The target was a DUF4325 domain-containing protein from Enterobacterales, possibly represented here by a single domain, and the binder was a nanobody of 122 residues. All structures and outcomes described here were computed, and none was measured in an experiment.

Target sequence: MSNVNIKLPRGDLASRRLAIPRRYQIEEAINGSNTVFLDLSEVESISESYADELFGVLTVKYGHEAVLQKVKISGAPKSVVKNIAIVIQRRKNEMLKKSVSVGSSFSYLATC

Starting nanobody: QVQLVESGGGSVQPGESLRLSCQASGRSFSDLSMAWYRQAPGKQRELVARILPIGLEYYGDSAWGRFTISRDNTRNTVYLQMTSLNVEDTAVYYCNGIDGRDFGDLNARHYWGRGTQVTVSS

Predicted complex (target, then binder):
């Protein structure tokens, strides 16, 4: 198993547009069957929009289990970790709601 | 109430591996943010690794690349797999739990185990 280390930029990560190239780095590593270690030691804060582009979009594309298995973090303040977890959870919940709606013919899970 | 009991500590030589386990008793283990902390003599307690209820893993500087946290919600257990151990890893390792809804809250209730000793000596 190979590890790929990606260091996120210093300071306050606020712009969704600036998260896009970092998300592509993570995707490339995941598609190469690597575990990705994200170094957040210089990150002071992360907006919901940046976190959603970086982690939320990955969750939608690959599913939450794959993202959590393949992507690990270090160095981040607790508030940054919490915001990342919130974004992943939110997107996971959205995927479950869409799955229930789309798969109503197989949805013995839902009592709706 | 949650009770935490660590096991798997011991003495090893540098470069060896060790796996710590923490058994939780009580309800709602799957809702806890679980962590390993350690404290070496004369030093402050430091976070080694944390795993949130959703499964997001977070590592302290000392653990990154060498240690792996994992959880098994069916067995109410959190693990710390330690590899490439060195003398500086000698410490008492503590299991920690926080209700996941309270993670990041200054007033969050922490649950602590009594610790397990890890000693790395040549």
């Amino acid at each position: 198993m190979s590890n790929v280390n990606i260091k996120l930029p210093r300071g306050d990560l606020a712009s969704r547009r600036l998260a896009i190239p970092r998300r592509y780095q993570i995707e490339e590593a995941i598609n190469g069957s690597n575990t990705v270690f994200l170094d957040l030691s210089e990150v002071e804060s992360i907006s919901e929009s940046y976190a959603d582009e970086l982690f939320g979009v990955l969750t939608v594309k690959y599913g939450h289990e794959a993202v959590l298995q393949k992507v690990k973090i270090s160095g981040a303040p607790k508030s940054v970790v919490k915001n990342i977890a919130i974004v992943i959870q939110r997107r996971k919940n959205e995927m479950l709601k869409k799955s229930v709606s789309v798969g109503s013919s197989f949805s013995y899970l839902a009592t709706c | 109430q949650v009770q935490l009991v660590e096991s798997g500590g011991g003495s090893v030589q540098p470069g060896e591996s060790l796996r710590l386990s923490c058994q939780a008793s009580g309800r709602s283990f799957s809702d806890l943010s679980m962590a390993w902390y350690r404290q070496a003599p004369g030093k402050q307690r430091e976070l080694v690794a944390r795993i949130l209820p959703i499964g997001l893993e977070y590592y302290g500087d000392s653990a990154w690349g060498r240690f792996t946290i994992s959880r098994d919600n069916t067995r109410n257990t959190v693990y710390l797999q330690m590899t490439s151990l060195n003398v500086e890893d000698t410490a008492v390792y503590y299991c920690n739990g926080i209700d996941g809804r309270d993670f990041g809250d200054l007033n969050a209730r922490h649950y602590w185990g009594r610790g397990t000793q890890v000693t790395v000596s040549s």

Residues are numbered sequentially along each chain, without an antibody numbering scheme. The site on the target combined an exposed strand edge, around Lys72, Ile73 and Ser74, with a helical surface bearing Leu68, Val81, Ile84, Ala85 and Ile88. The nanobody's CDR2 ran along the strand, where its Glu57 and Tyr59 formed backbone hydrogen bonds with target Ile73, and laid nonpolar side chains against the helices. Phe103 of CDR3 lay by the target's Lys78, Val81 and Lys82, and framework Trp64 rested on the target's Phe37 and Ser74. Each mutant was compared with the best design up to that point, called the reference.

The first mutant carried Y58L in CDR2. The binder's Tyr58 had lain across the target from Ile73 to Ala76, reaching Val81 and hydrogen bonding to the backbone of Ala76. The substitution was predicted to strengthen binding, and this mutant became the reference. Leu58 touched only Ile73 and Val81, while elsewhere binder Leu56 lost target Ala85 and binder Phe103 lost its packing on target Lys82. A shrinking set of contacts does not readily explain a gain, although a compact aliphatic group may have fitted between strand and helix better than a phenol ring.

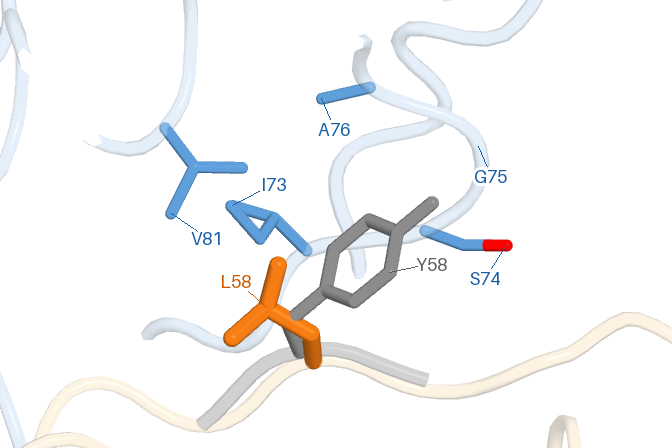
Y58L beside target Ile73, Ser74, Ala76 and Val81, with the old side chain in gray, the new one in orange and the target's residues in blue. Each close-up shows one of several predicted models, with close polar atoms joined by dashes; a bond that most other predictions lack is treated as absent in the text.

I54D altered the CDR2 isoleucine that sat against Ala85, Ile88 and Gln89 of the target. This mutant came out far behind in the prediction, and no reliable binding arrangement was found for it. A carboxylate pressed onto a largely nonpolar helix face must shed water with little compensation, which was the probable cause.

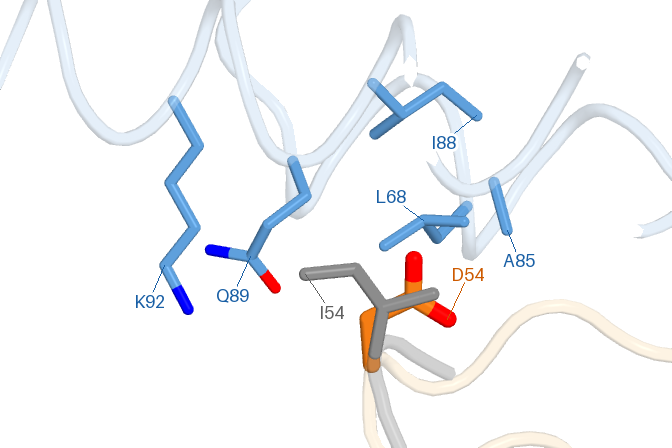
I54D, overlaid on the reference pose, near target Ala85, Ile88 and Gln89.

G55Y, E57F, L58I and G104T were then made together. The binder's Gly55 and Gly104 had only grazed target Leu68 and Lys78, respectively, whereas Glu57 had a salt bridge with Lys72 and Leu58 contacted Ile73 and Val81. The combination was predicted to be very harmful, leaving the nanobody without a well-defined position. Loss of the salt bridge or altered branching at position 58 could have contributed, but neither was tested alone.

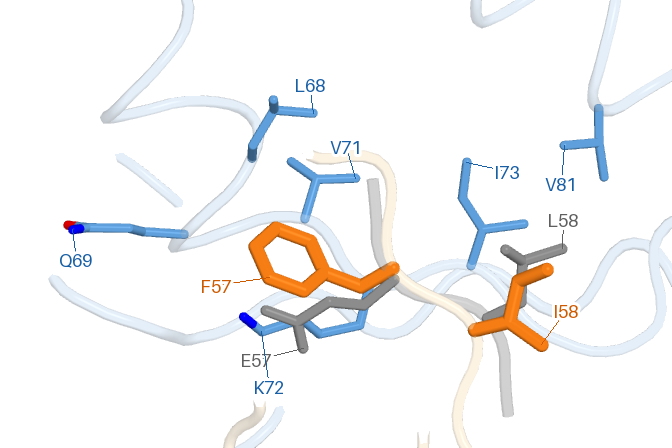
E57F and L58I near target Lys72, Ile73 and Val81.

Another mutant combined L52H, I54R, E57H and F103L. On the target, Leu52 had touched Val81, Ile54 the helix around Ile88, Glu57 the side chain of Lys72, and Phe103 both Lys78 and Val81. Predicted binding weakened greatly, and the complex could not be modelled with confidence. Polar groups had replaced nonpolar ones at positions 52 and 54, and an acid had been removed from a lysine-rich site, so several causes were plausible.

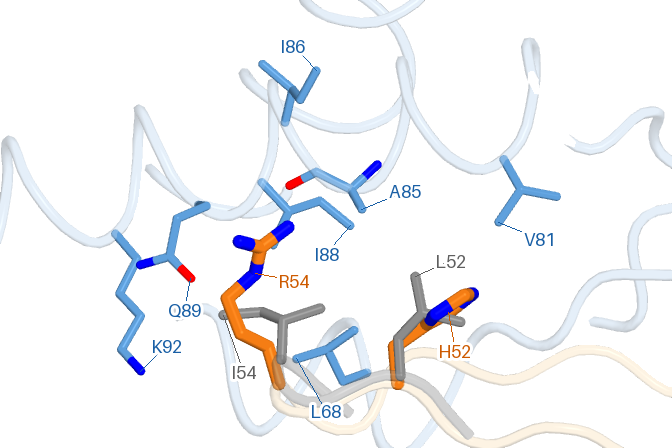
I54R and L52H, overlaid on the reference pose, near target Val81, Ala85 and Ile88.

The set L52V, I54A, E57M and Y59W lay wholly within CDR2. It changed the same partners of target Val81, Ile88 and Lys72, along with Tyr59, which leaned on Lys72 and bonded through its backbone to Ile73 and Ser74. The prediction put this mutant far behind, with no dependable pose. All the incoming residues were nonpolar, so hydrophobicity alone was evidently insufficient. The shorter side chains may have left gaps against the helix, and methionine could not form a salt bridge.

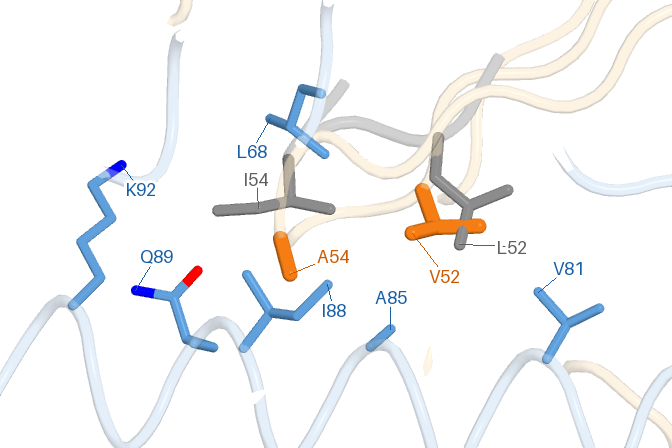
I54A and L52V near target Val81, Ala85 and Ile88.

In the mutant bearing G55P, L58M, Y59T and F103L, the replaced residues had been close to target Leu68 (Gly55), Ile73 and Val81 (Leu58), the strand edge (Tyr59), and Lys78 and Val81 (Phe103). Together the substitutions were predicted to weaken binding severely, and no convincing complex emerged. Proline cannot adopt many backbone conformations open to glycine and might have distorted CDR2, though the other changes could equally have been responsible.

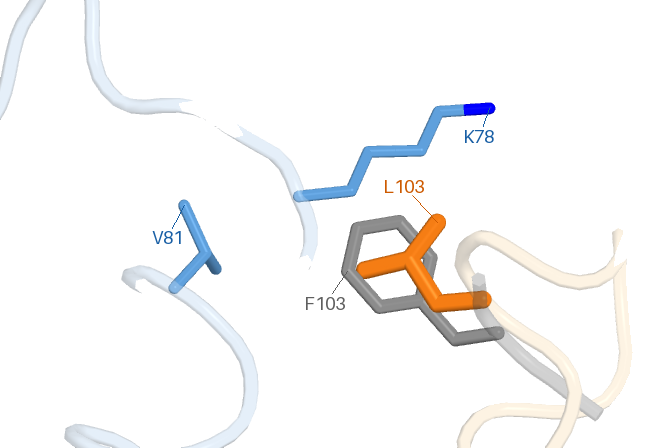
F103L, overlaid on the reference pose, beside target Lys78 and Val81.

Y59I, made alone, removed the binder's aromatic ring from beside target Lys72. It was predicted to be harmless but brought no advantage, and the reference stayed the same. Ile59 lost the packing on Lys72 and the hydrogen bond to Ser74, yet kept the backbone pairing with Ile73. This suggested that the main chain mattered more than the ring, and isoleucine is well suited to an extended backbone.

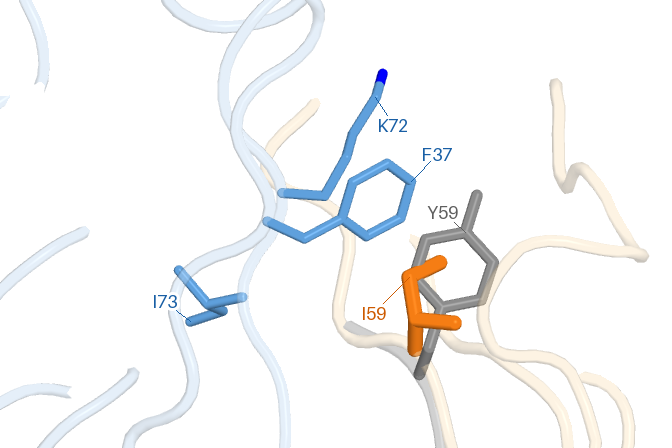
Y59I beside target Phe37, Lys72 and Ile73.

G104F placed a large side chain in CDR3, where glycine had merely brushed target Lys78. The mutant came out ahead in the prediction and was adopted as the reference. Phe104 settled onto the target's Val81 and Lys82, while the binder's Leu52 and Phe103 both gave up contact with Val81. The new ring probably covered this patch more effectively, since the hydrocarbon stem of a lysine can extend the nonpolar surface of a neighboring valine.

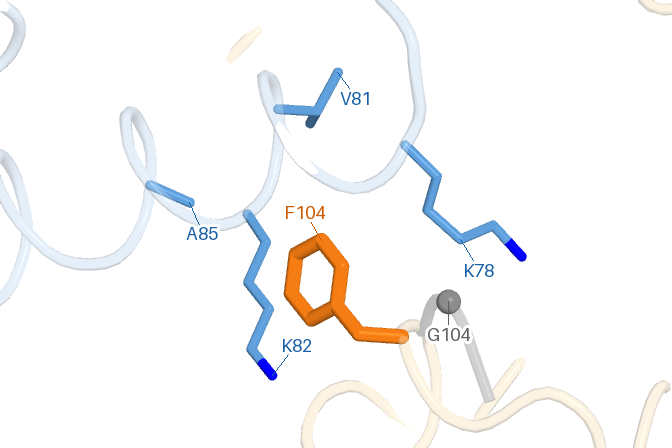
G104F near target Lys78, Val81, Lys82 and Ala85.

D99P changed a CDR3 aspartate that had no persistent contact with the target. Predicted binding was essentially unchanged, and the substitution was set aside. The proline also stayed clear of the target, and the loop apparently tolerated both the lost charge and the more restricted backbone.

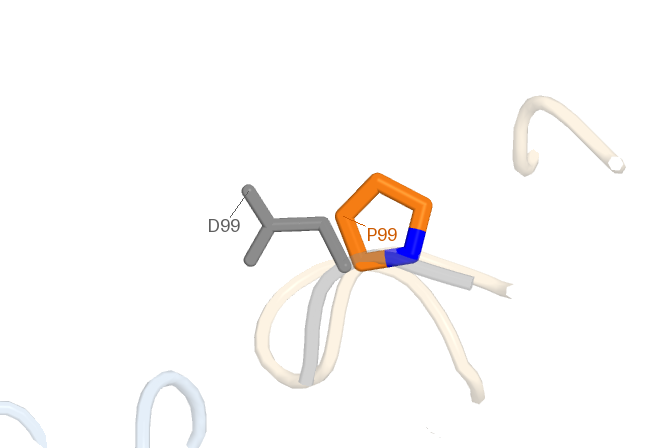
D99P, with no target residue close enough to be drawn.

I98V shortened the adjacent residue, which likewise had no lasting partner on the target. This mutant finished level in the prediction and was not kept. Val98 made no steady contact either, so the removal of a methyl group presumably had little bearing on the interface.

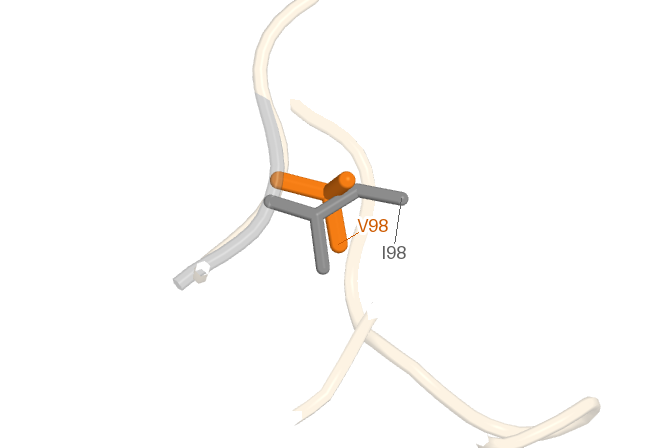
I98V, with no target residue within drawing range.

F104Y added a hydroxyl to the binder ring that covered target Val81 and Lys82. The change was predicted to be neutral, and phenylalanine was retained. Tyr104 occupied the same patch without gaining a hydrogen bond, which implied that the ring supplied the useful interaction.

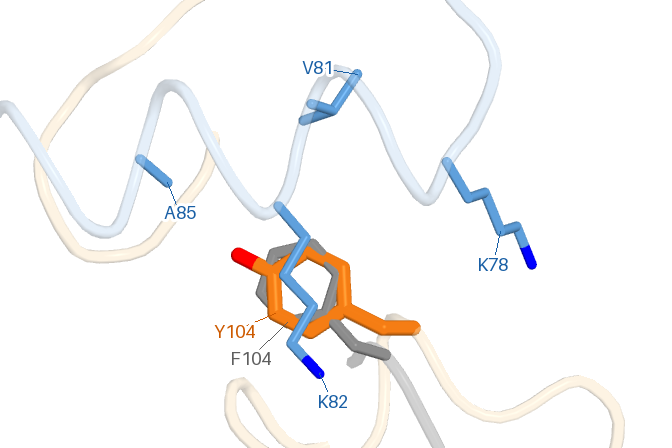
F104Y near target Lys78, Val81 and Lys82.

P53V, Y59I, D99P and L106D were introduced in one mutant. Of the residues replaced, only Tyr59 had engaged the target consistently, at Lys72, Ile73 and Ser74. The group was predicted to be helpful, and all four substitutions passed into the new reference. Ile59 lay against Lys72 and paired with the Ile73 backbone, without the bond to Ser74. The other new residues made no steady contacts, and binder Trp64 lost a contact it had acquired with target Ile73.

These contacts did not account for the gain. Y59I and D99P had each been neutral alone, which pointed to P53V, L106D or the combination, perhaps acting through loop shape or overall charge.

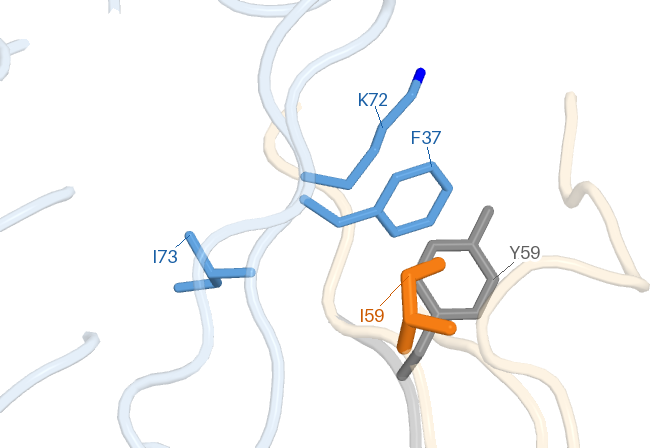
Y59I in the combined mutant, beside target Phe37, Lys72 and Ile73.

G55Y, E57Q, L58T and F104N together altered the glycine near target Leu68, the glutamate paired with Lys72, the leucine on Ile73 and Val81, and the ring on Val81 and Lys82. This mutant was predicted to weaken binding and was discarded, although it still docked. Tyr55 hardly reached Leu68, Gln57 offered Lys72 a hydrogen bond in place of the salt bridge, and Thr58 kept the leucine's partners. Asn104 left Val81, contacting Lys78, Ser79 and Lys82 and bonding to the Ser79 backbone.

Elsewhere, binder Leu52 and Leu56 gained contact with target Val81 and Ile84, respectively, but binder Arg50 came near the like charge of target Lys78. The new contacts probably failed to repay the weaker charge pairing and reduced nonpolar cover, though the individual effects could not be separated.

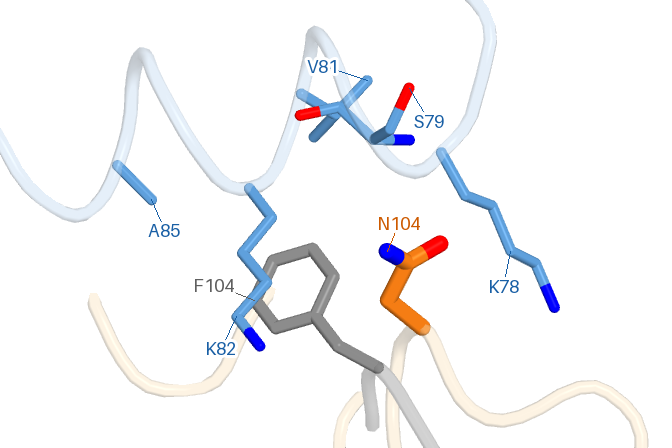
F104N near target Lys78, Ser79, Val81 and Lys82.

A further mutant contained I54V, G55S, L56F and F104W. In the reference, Ile54 rested on target Ala85 and Ile88, Gly55 skirted Leu68, Leu56 pressed against it, and Phe104 covered Val81 and Lys82. The result was predicted to be strongly harmful, and the pose became uncertain. The bulkier groups at positions 56 and 104 may have crowded the interface while valine underfilled position 54, but no single cause was established.

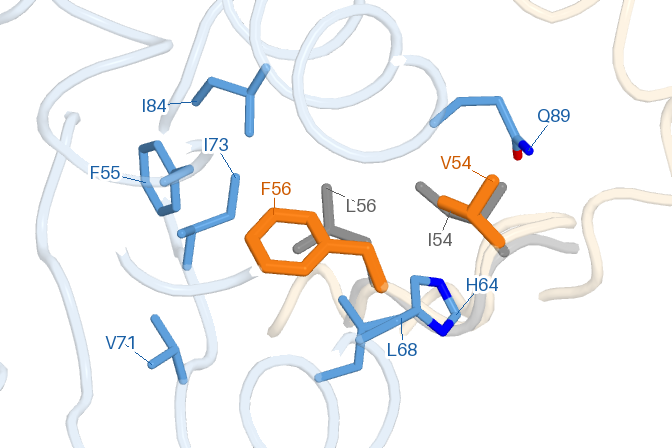
L56F and I54V near target Leu68, Ile73, Ile84 and Gln89.

G55R put a long, charged side chain where the binder's glycine had made only glancing contact with target Leu68. It came out even in the prediction, so the reference stood. Arg55 scarcely touched Leu68 either. Like the tyrosine modelled there earlier, it probably pointed largely into solvent.

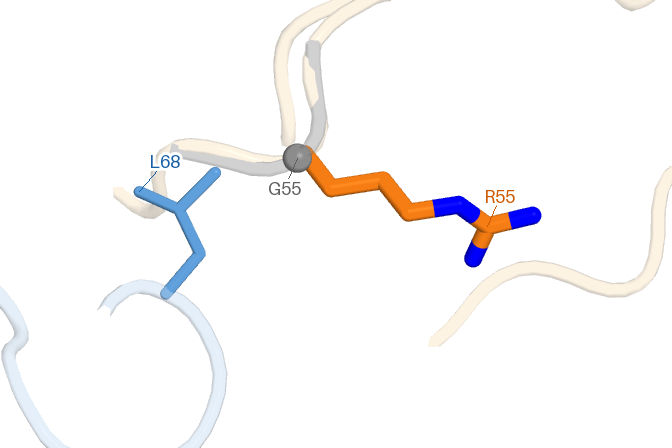
G55R beside target Leu68.

F103Y modified a CDR3 ring that by then only skimmed target Lys78. It was predicted to neither strengthen nor weaken binding appreciably, and was not adopted. Tyr103 lay more closely on Lys78 and formed a backbone hydrogen bond with it, but such contacts at the exposed rim may have been worth little against competition from water.

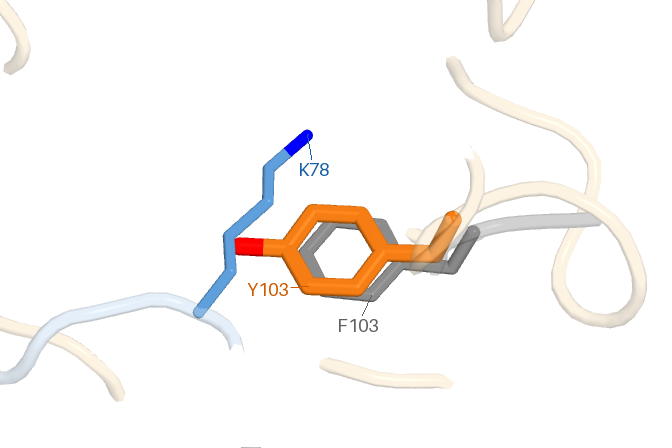
F103Y beside target Lys78.

I54L moved the branch point of the binder side chain lying on target Ala85 and Ile88. The substitution was predicted to be harmless, with no clear benefit, and isoleucine remained. Leu54 preserved both contacts and also reached Leu68 and Gln89. Set beside the aspartate mutant, this suggested that the position needed nonpolar bulk but allowed some freedom of shape.

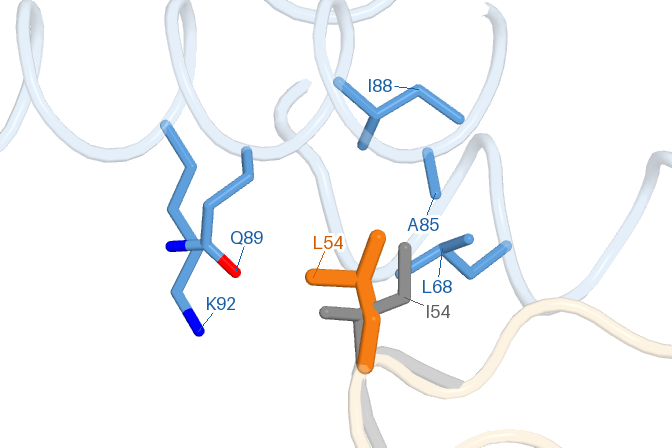
I54L near target Leu68, Ala85, Ile88 and Gln89.

The best design overall was thus the reference carrying P53V, Y58L, Y59I, D99P, G104F and L106D. It came out far ahead of the starting nanobody in the prediction, with a confidently modelled interface.

Final nanobody: QVQLVESGGGSVQPGESLRLSCQASGRSFSDLSMAWYRQAPGKQRELVARILVIGLELIGDSAWGRFTISRDNTRNTVYLQMTSLNVEDTAVYYCNGIPGRDFFDDNARHYWGRGTQVTVSS

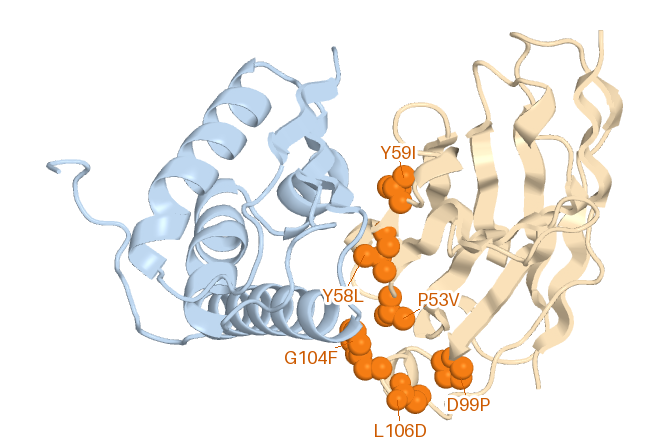
The whole final complex, with the target in pale blue, the binder in pale orange and the side chains that differ from the start as orange spheres.

Against this target, the predictions favored backbone pairing along the strand edge, flanked by well-fitted nonpolar side chains. Binder positions 57 and 59 hydrogen bonded to the main chain of target Ile73, with either tyrosine or isoleucine serving at 59. Glu57 added a salt bridge to target Lys72, and every mutant lacking it fell behind, although all carried other substitutions. Leucine was preferred to tyrosine at binder position 58, between target Ile73 and Val81. Position 54 suited isoleucine or leucine against Ala85 and Ile88, and position 104 suited phenylalanine or tyrosine over Val81 and Lys82. The binder's Leu56 on target Leu68, and its Trp64 on target Asn5, Phe37 and Asp39, completed the interface but were never varied alone.

The clearest thing to avoid was an acid at binder position 54. The predictions also disfavored the combinations that changed several central contacts at once, whether toward polar, smaller or bulkier residues. Single substitutions at positions 55, 98, 99 and 103 made little difference, and added contacts were not in themselves a sign of stronger predicted binding.